Designing a nanobody against a Xanthocytophaga nuclease A inhibitor family protein

The surface covered by this nanobody is made mostly of loops, with small contributions from helix and strand. It is rich in glutamate and also offers a few aromatic and basic side chains. It belongs to a nuclease A inhibitor family protein from Xanthocytophaga, and the sequence used may be a single domain.

Target sequence: MNTGENSENSLKQVLLQAAEDLYYPSESDEPFAYFEWDFNGTKPLNEIDVKRFAQQTRQTPVEIQSVDDFFKRVTEVKEWYHEEEIKLVDKFKILKEKIISNLSNVQVYKLGRKEIEAYIVGKTPTGKWAGLSTKLTET

Starting nanobody: QVQLVESGGGLVQAGGSLRLSCAASGFTRSTSPMAWYRQAPGKEREWVAAISGIRRNTKYADSVKGRFTISRDNAKNTVYLQMNSLKPEDTAVYYCYVGIYGDYWGQGTQVTVSA

A model of the two together, with the target as the first chain:
Amino acid sequence: MNTGENSENSLKQVLLQAAEDLYYPSESDEPFAYFEWDFNGTKPLNEIDVKRFAQQTRQTPVEIQSVDDFFKRVTEVKEWYHEEEIKLVDKFKILKEKIISNLSNVQVYKLGRKEIEAYIVGKTPTGKWAGLSTKLTET
Amino acid sequence: QVQLVESGGGLVQAGGSLRLSCAASGFTRSTSPMAWYRQAPGKEREWVAAISGIRRNTKYADSVKGRFTISRDNAKNTVYLQMNSLKPEDTAVYYCYVGIYGDYWGQGTQVTVSA
């Protein structure tokens, strides 16, 4: 019985739909992609495991960031924003809400320097690690 | 590397005009909303004008409405601030700002309005 696969397929659909046409802004403006790592969810996820699944070396720099901090600048509204900027902020708020409501223990792992792979990773209901990734350029 | 470079500041008599430019580089995709801020000596930095990226809608602080006009040329990635009917109270360093891609500020350009 493949109830876990159905749950992860539904999770993939929910997250990708919430991220549709969204680009995480940095010096590069990159879309989101879904990922799923076959890792025993009863064990804590550590930096070495993340680097291995991301196909990075042990020497790759890593920064860990809360999901709140990662989404802070894309969910804040300036007084001078017009409707188009507010709609974009609302889409990012919905994306953040979908991530934290469908995954537990969510953290953002930022791998590399200047050209960064960001993994928004949390534990699925079936005990795997999954989420969304994007790319940043921060020079 | 993201860079915002302001130009066009200077000394002008009250009632005069200046046009500020902010050239943006280092972004790989589409325009974002941009804003002008200013900071007079001994005061906090304040928002002046903003323009949305796609629809080019504009907003102005009450102190500059009717006198200042913000515009953009997306082909040049440049935002302009046309400042007319300048007053001594407009004396400040003017900064270009982009917030969505991070907190990016230009170096600033000095505007001095003499009585």
């Amino acid at each position: 019985m493949n109830t876990g696969e159905n749950s992860e397929n539904s999770l993939k659909q929910v997250l990708l739909q919430a991220a549709e046409d969204l680009y995480y802004p940095s010096e590069s403006d990159e879309p989101f992609a879904y990922f799923e790592w076959d890792f025993n969810g009863t064990k804590p996820l550590n930096e070495i495991d993340v680097k291995r699944f991301a196909q990075q070396t042990r020497q790759t720099p890593v920064e860990i960031q809360s999901v709140d901090d990662f989404f802070k600048r894309v969910t804040e509204v300036k007084e001078w924003y017009h409707e188009e900027e507010i709609k974009l902020v609302d889409k990012f708020k919905i994306l953040k809400e979908k991530i934290i409501s469908n995954l537990s223990n969510v953290q953002v792992y930022k791998l590399g320097r200047k050209e960064i792979e960001a993994y928004i990773v949390g534990k699925t209901p079936t005990g795997k690690w999954a989420g969304l990734s994007t790319k940043l350029t921060e020079t | 590397q993201v860079q915002l470079v302001e130009s066009g500041g200077g000394l002008v008599q009250a009632g005069g005009s200046l046009r500020l430019s902010c050239a943006a580089s280092g972004f790989t995709r589409s325009t974002s909303p941009m804003a002008w801020y200013r900071q007079a000596p001994g005061k906090e930095r304040e928002w002046v004008a903003a323009i949305s990226g796609i629809r080019r809608n504009t907003k102005y602080a009450d102190s500059v409405k009717g006198r200042f006009t913000i515009s953009r040329d997306n082909a040049k990635n440049t935002v302009y601030l046309q400042m007319n009917s300048l007053k001594p109270e407009d004396t400040a360093v003017y900064y270009c700002y982009v917030g969505i891609y991070g907190d990016y500020w230009g170096q600033g350009t000095q505007v001095t309005v003499s009585a």

All structures and outcomes described here are computed, and none has been measured in an experiment. Residues are numbered sequentially along each chain, without an antibody numbering scheme.

At the start, the binder's CDR1 loop lies along target E27 and D29, CDR2 meets target H82 and E84, and CDR3 reaches target P25, S26, R73 and K78. Residues from all three loops and the framework touch target W80. Each variant is made from, and compared with, the best design so far, called the working design. Replacements always refer to the binder.

Variant 1. A35L changes a CDR1 alanine resting against target W80, and T58N changes a CDR2 residue whose backbone hydrogen-bonds to target H82. The pair comes out far behind in the prediction and is dropped. No reliable binding arrangement emerges. Leucine may crowd the tryptophan, but either replacement could be responsible.

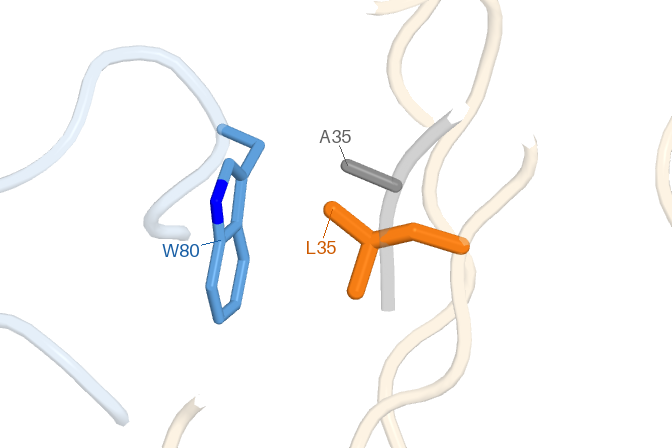
A35L beside target W80, with the old side chain gray, the new one orange and target residues blue. Each close-up shows one of several predicted models, with close polar atoms joined by dashes; the text goes by what most predictions agree on, which may be fewer bonds.

Variant 2. R55E reverses the charge of a CDR2 residue that lies against target E84 and hydrogen-bonds to it through the backbone. The modelled interface improves, and this becomes the working design. Glutamate keeps these contacts, since a backbone bond needs no particular side chain. It also puts a negative charge near E84, so the contacts do not explain the gain.

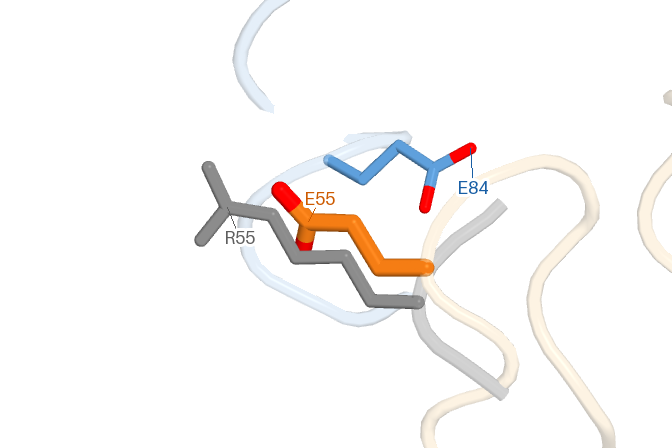
R55E beside target E84.

Variant 3. A50T alters a CDR2 alanine touching target W80, while D103L alters a CDR3 aspartate with no consistent target contact. The variant ranks far lower and is set aside. The model cannot place it with confidence. Branched threonine may fit poorly beside W80, though losing the aspartate could also matter.

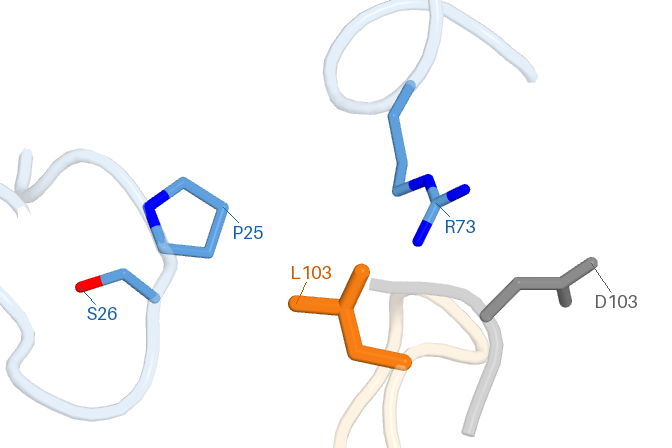
D103L with target P25, S26 and R73.

Variant 4. N57S shortens a CDR2 side chain that sits against target H82. The ranking is essentially unchanged, and the working design stays. Serine still touches H82, suggesting that either small polar residue serves, although binder K59 loses its hydrogen bond to the backbone of target E79.

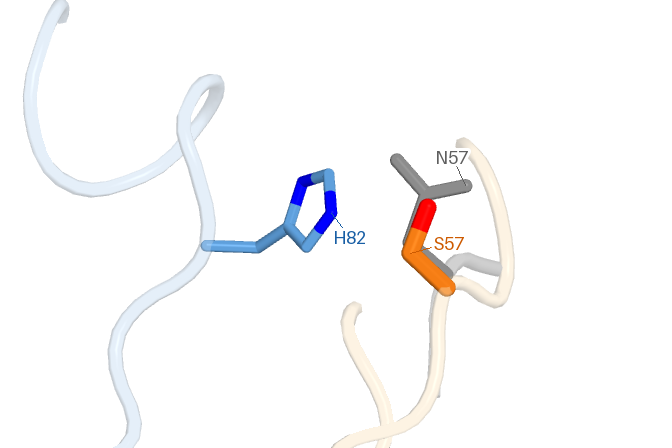
N57S beside target H82.

Variant 5. R56G removes a CDR2 arginine with no stable target contact, and G102A adds a methyl group to a CDR3 residue that grazes target R73. Together they are expected to enhance affinity, and both are carried forward. The new residues only brush the target, G56 at E84 and A102 at R73. Elsewhere, the backbone of binder G53 gains a hydrogen bond to target E85, while binder T58 and K59 lose contacts with target H82. CDR2 may be settling differently, but neither replacement can be credited alone.

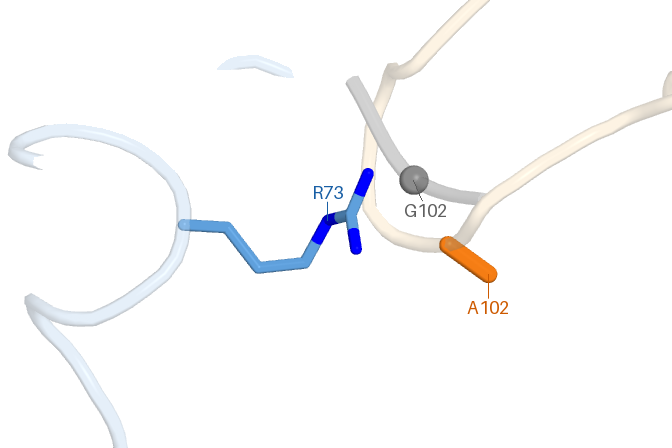
G102A beside target R73.

Variant 6. S52Y enlarges a CDR2 serine that touches and hydrogen-bonds to target E84. I100V trims a CDR3 isoleucine lying on target P25 and S26. This variant is far inferior by the score and is not kept. It has no dependable modelled complex. A tyrosine ring may not fit in the serine's space, although the pairing leaves the cause open.

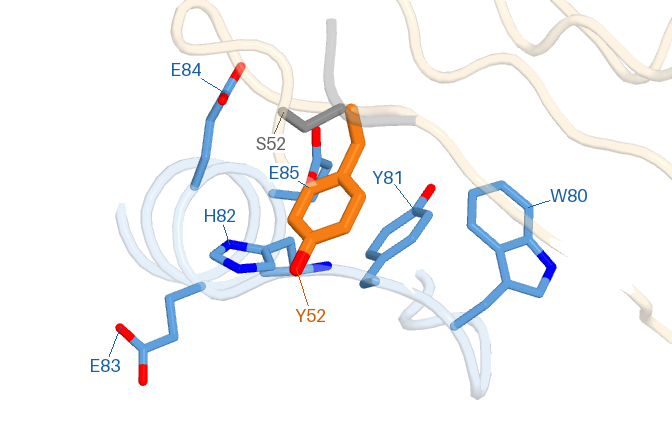
S52Y, superimposed on the earlier design's pose, with target W80, H82, E84 and E85.

Variant 7. S52K replaces the same serine beside target E84. K59L replaces a CDR2 lysine that leans on target W80 and hydrogen-bonds to the backbone of target E79 and Y81. The pair ranks far lower and is discarded. The binder's placement becomes uncertain. Lysine might complement the nearby glutamates in charge yet be too long for position 52, and leucine cannot make the side-chain hydrogen bonds of K59.

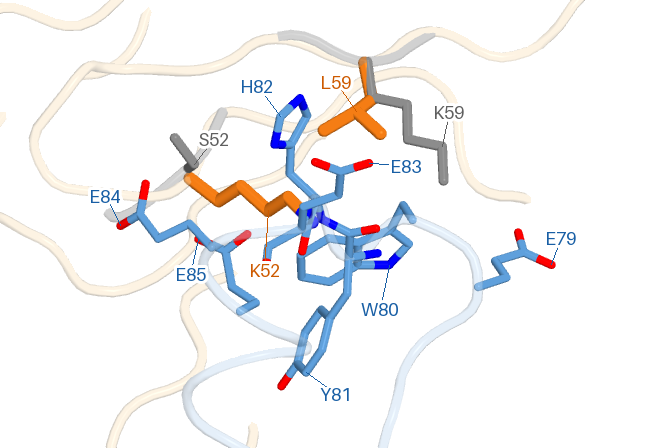
S52K and K59L, superimposed on the earlier design's pose, with target E79, W80, Y81, H82 and E84.

Variant 8. A50I, on its own, enlarges the CDR2 alanine against target W80. It falls far behind in the prediction, so alanine stays. No convincing complex is found. Read alongside variant 3, this suggests that the tryptophan leaves too little room for a branched side chain, polar or hydrophobic.

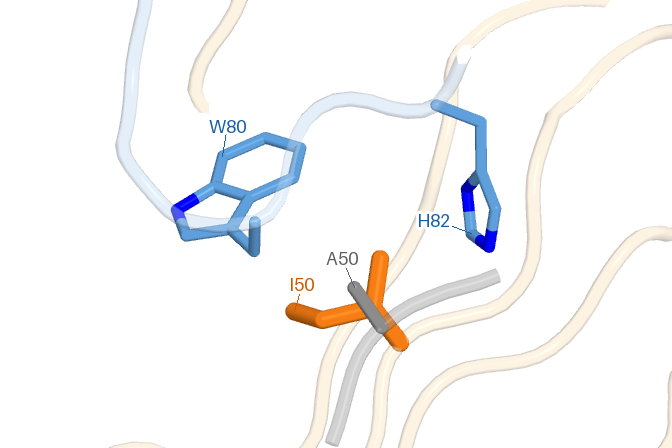
A50I with target W80 and H82.

Variant 9. Y97L replaces a CDR3 tyrosine that lies against target K78 and W80. The modelled interface deteriorates, and tyrosine is retained. Leucine still meets W80 but no longer K78. The longer, flat ring probably spans the two more effectively.

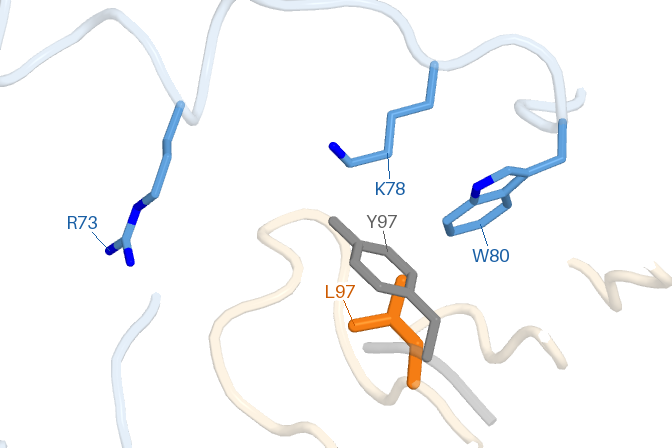
Y97L with target R73, K78 and W80.

Variant 10. N57S, at the contact with target H82, is combined with I100V, at the contact with target P25 and S26. The variant ranks level with the working design and is not adopted. Serine keeps H82, and valine keeps P25 while losing S26. Valine thus seems tolerable, which points toward S52Y as the main difficulty in variant 6.

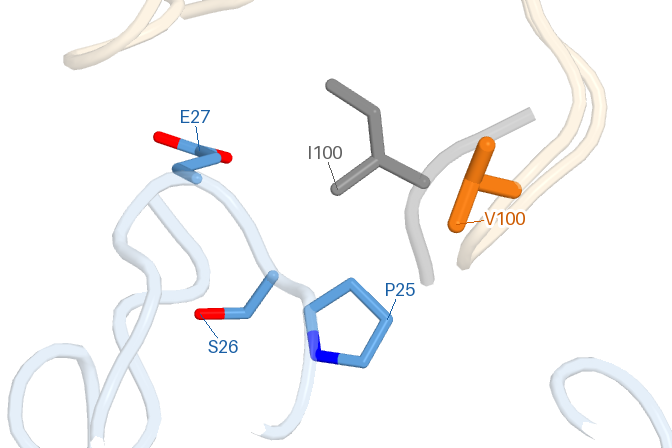
I100V with target P25, S26 and E27.

Variant 11. G26R changes a CDR1 glycine that just reaches target E27, and A102D changes the CDR3 alanine grazing target R73. The combination is expected to reduce affinity and is left behind. Arginine adds no substantial contact. Aspartate forms a salt bridge with target K78 but also approaches negatively charged target E76. Binder S52, K59 and I100 gain contacts around target Y81 and H82, while binder T28 loses its backbone hydrogen bond to target E27. Repulsion or the disturbed CDR1 could outweigh the gains, and the two replacements cannot be separated.

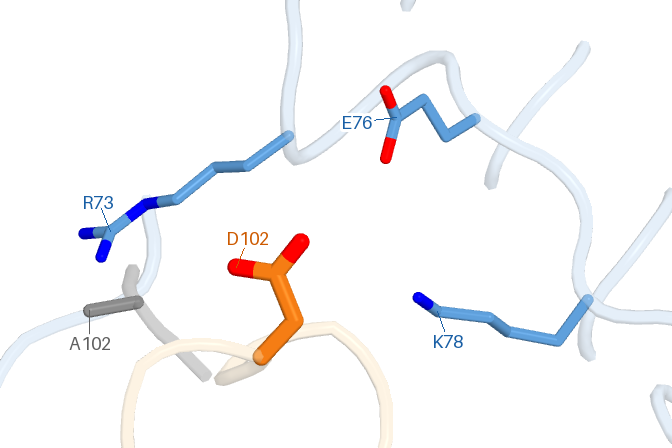
A102D with target R73, E76 and K78, the old binder superimposed on the new pose.

Variant 12. S52T adds just a methyl group to the CDR2 serine bonded to target E84. The design ranks far lower, and serine remains. Threonine touches target W80 and E85 and hydrogen-bonds to target H82 and E85, but both it and binder E55 lose hold of E84. Even a little extra bulk apparently shifts the loop, consistent with the tyrosine and lysine variants.

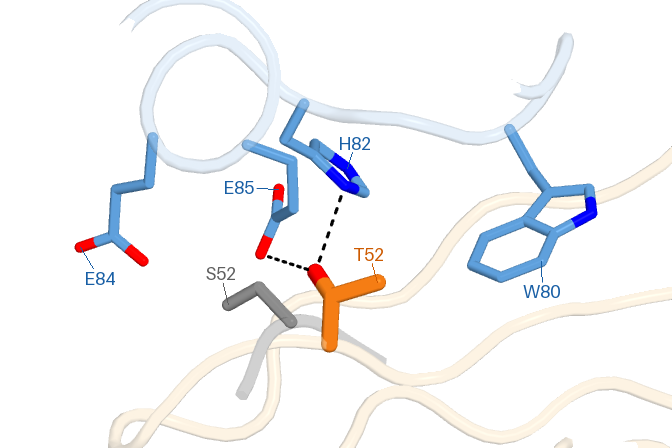
S52T with target W80, H82, E84 and E85.

Variant 13. G99D puts an acidic side chain on a CDR3 glycine that makes only glancing contact with target R73. It comes out ahead in the prediction and joins the working design. Aspartate forms salt bridges with target R73 and K78 and rests against K78. Pairing with both basic residues probably outweighs the nearby negative charge of target E76 and a lost contact between binder W47 and target E79.

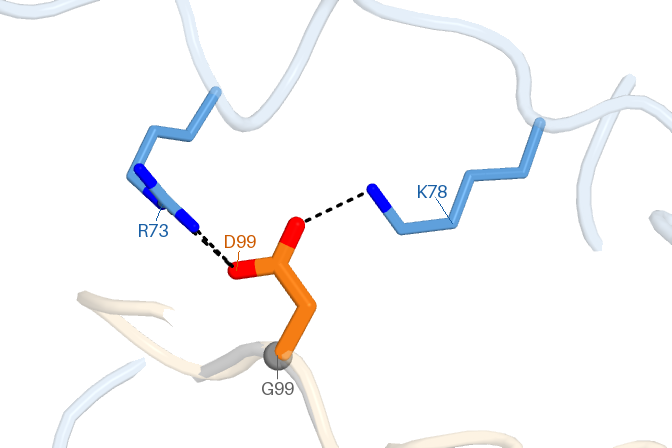
G99D with target R73 and K78.

Variant 14. Y101V replaces a CDR3 tyrosine that touches target S26, E27 and E138 and hydrogen-bonds to E27. The result is inferior by the score, so tyrosine stays. Valine contacts target Y24, P25 and R73 instead, and binder I100 loses P25. With neither the ring's reach nor its hydroxyl, valine seems to let the loop settle less favorably.

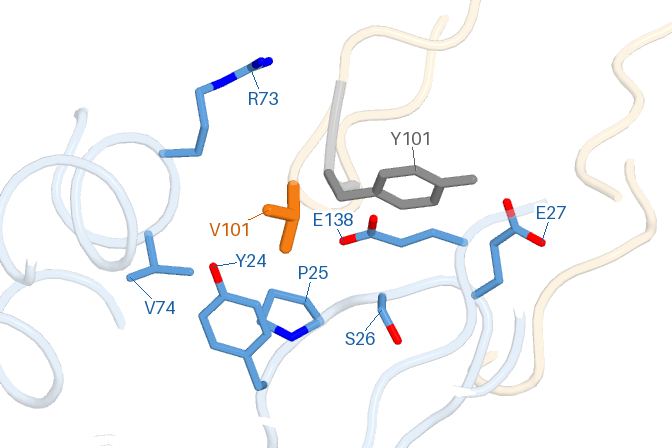
Y101V with target Y24, P25, S26, E27, R73 and E138.

Variant 15. I54R changes a CDR2 residue whose backbone hydrogen-bonds to target E84. The prediction shows no clear difference, and isoleucine is kept. Arginine preserves the backbone bond without forming a salt bridge, while binder Q1 gains a contact with target T139. Position 54 appears to work mainly through its main chain.

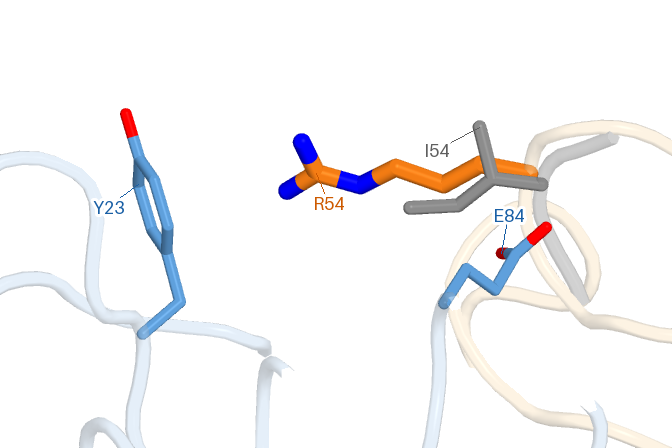
I54R with target Y23 and E84.

Variant 16. N57S, beside target H82, is now made in the working design that carries D99. It ranks about the same and is not taken up. Serine again touches H82. Binder I54 gains contact with target E84, and binder Y101 hydrogen-bonds to the backbone of target T139, without evident benefit. Position 57 seems indifferent to this swap.

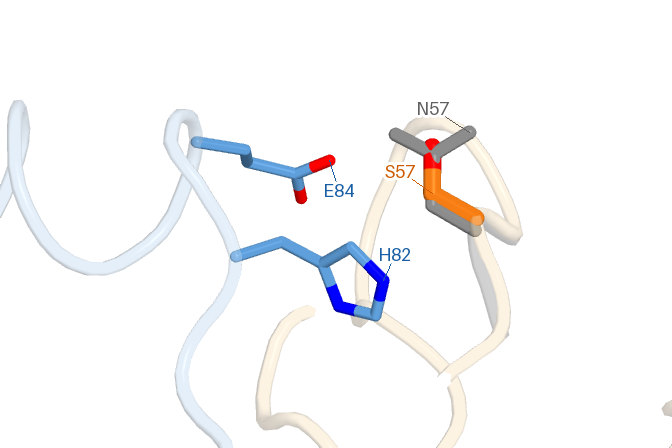
N57S with target H82 and E84.

Variant 17. I100G removes the CDR3 side chain lying on target P25 and S26. The modelled interface deteriorates, and isoleucine stays. Glycine makes a backbone hydrogen bond to target R73 but gives up the packing. Binder D99 gains contacts with target W80 and Y81 and loses its salt bridge to K78, while binder Y101 loses its hydrogen bond to target E27. A hydrophobic side chain here, whether isoleucine or valine, probably steadies its neighbors.

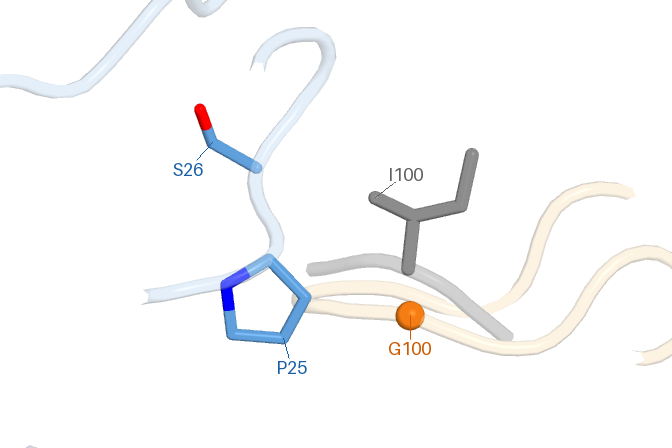
I100G with target P25 and S26.

The best design overall is variant 13, which carries R55E, R56G, G99D and G102A. It ranks far higher than the starting nanobody, and its interface is predicted with confidence.

Final nanobody: QVQLVESGGGLVQAGGSLRLSCAASGFTRSTSPMAWYRQAPGKEREWVAAISGIEGNTKYADSVKGRFTISRDNAKNTVYLQMNSLKPEDTAVYYCYVDIYADYWGQGTQVTVSA

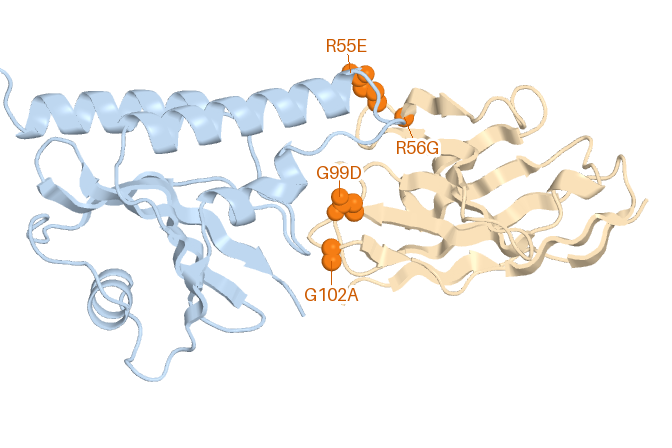
The whole final complex, with the target pale blue, the binder pale orange and side chains that differ from the start as orange spheres.

The predictions favor a close fit around target W80, formed by binder P33, A35, Y37, W47, A50, K59 and Y97. Position 50 does best as alanine, and position 97 as a tyrosine that also reaches target K78. The case for retaining A35 and K59 is less direct, since each was changed only in a pair.

At target E84 and E85, the predictions favor serine at binder position 52, followed by backbone hydrogen bonds from positions 53 to 55. Position 55 prefers glutamate to arginine, while 54 accepts isoleucine or arginine and 57 accepts asparagine or serine. In CDR3, they favor aspartate at 99 to engage target R73 and K78, a hydrophobic side chain at 100 against target P25, and tyrosine at 101 to reach target E27 and E138.

The changes to avoid, by these predictions, are extra bulk at binder positions 50 and 52, small aliphatic replacements for the CDR3 tyrosines, and glycine at 100. Adding positive charge simply because this surface is acidic finds no support. The predictions favor charge placed where it can reach specific partners while the surrounding fit is preserved.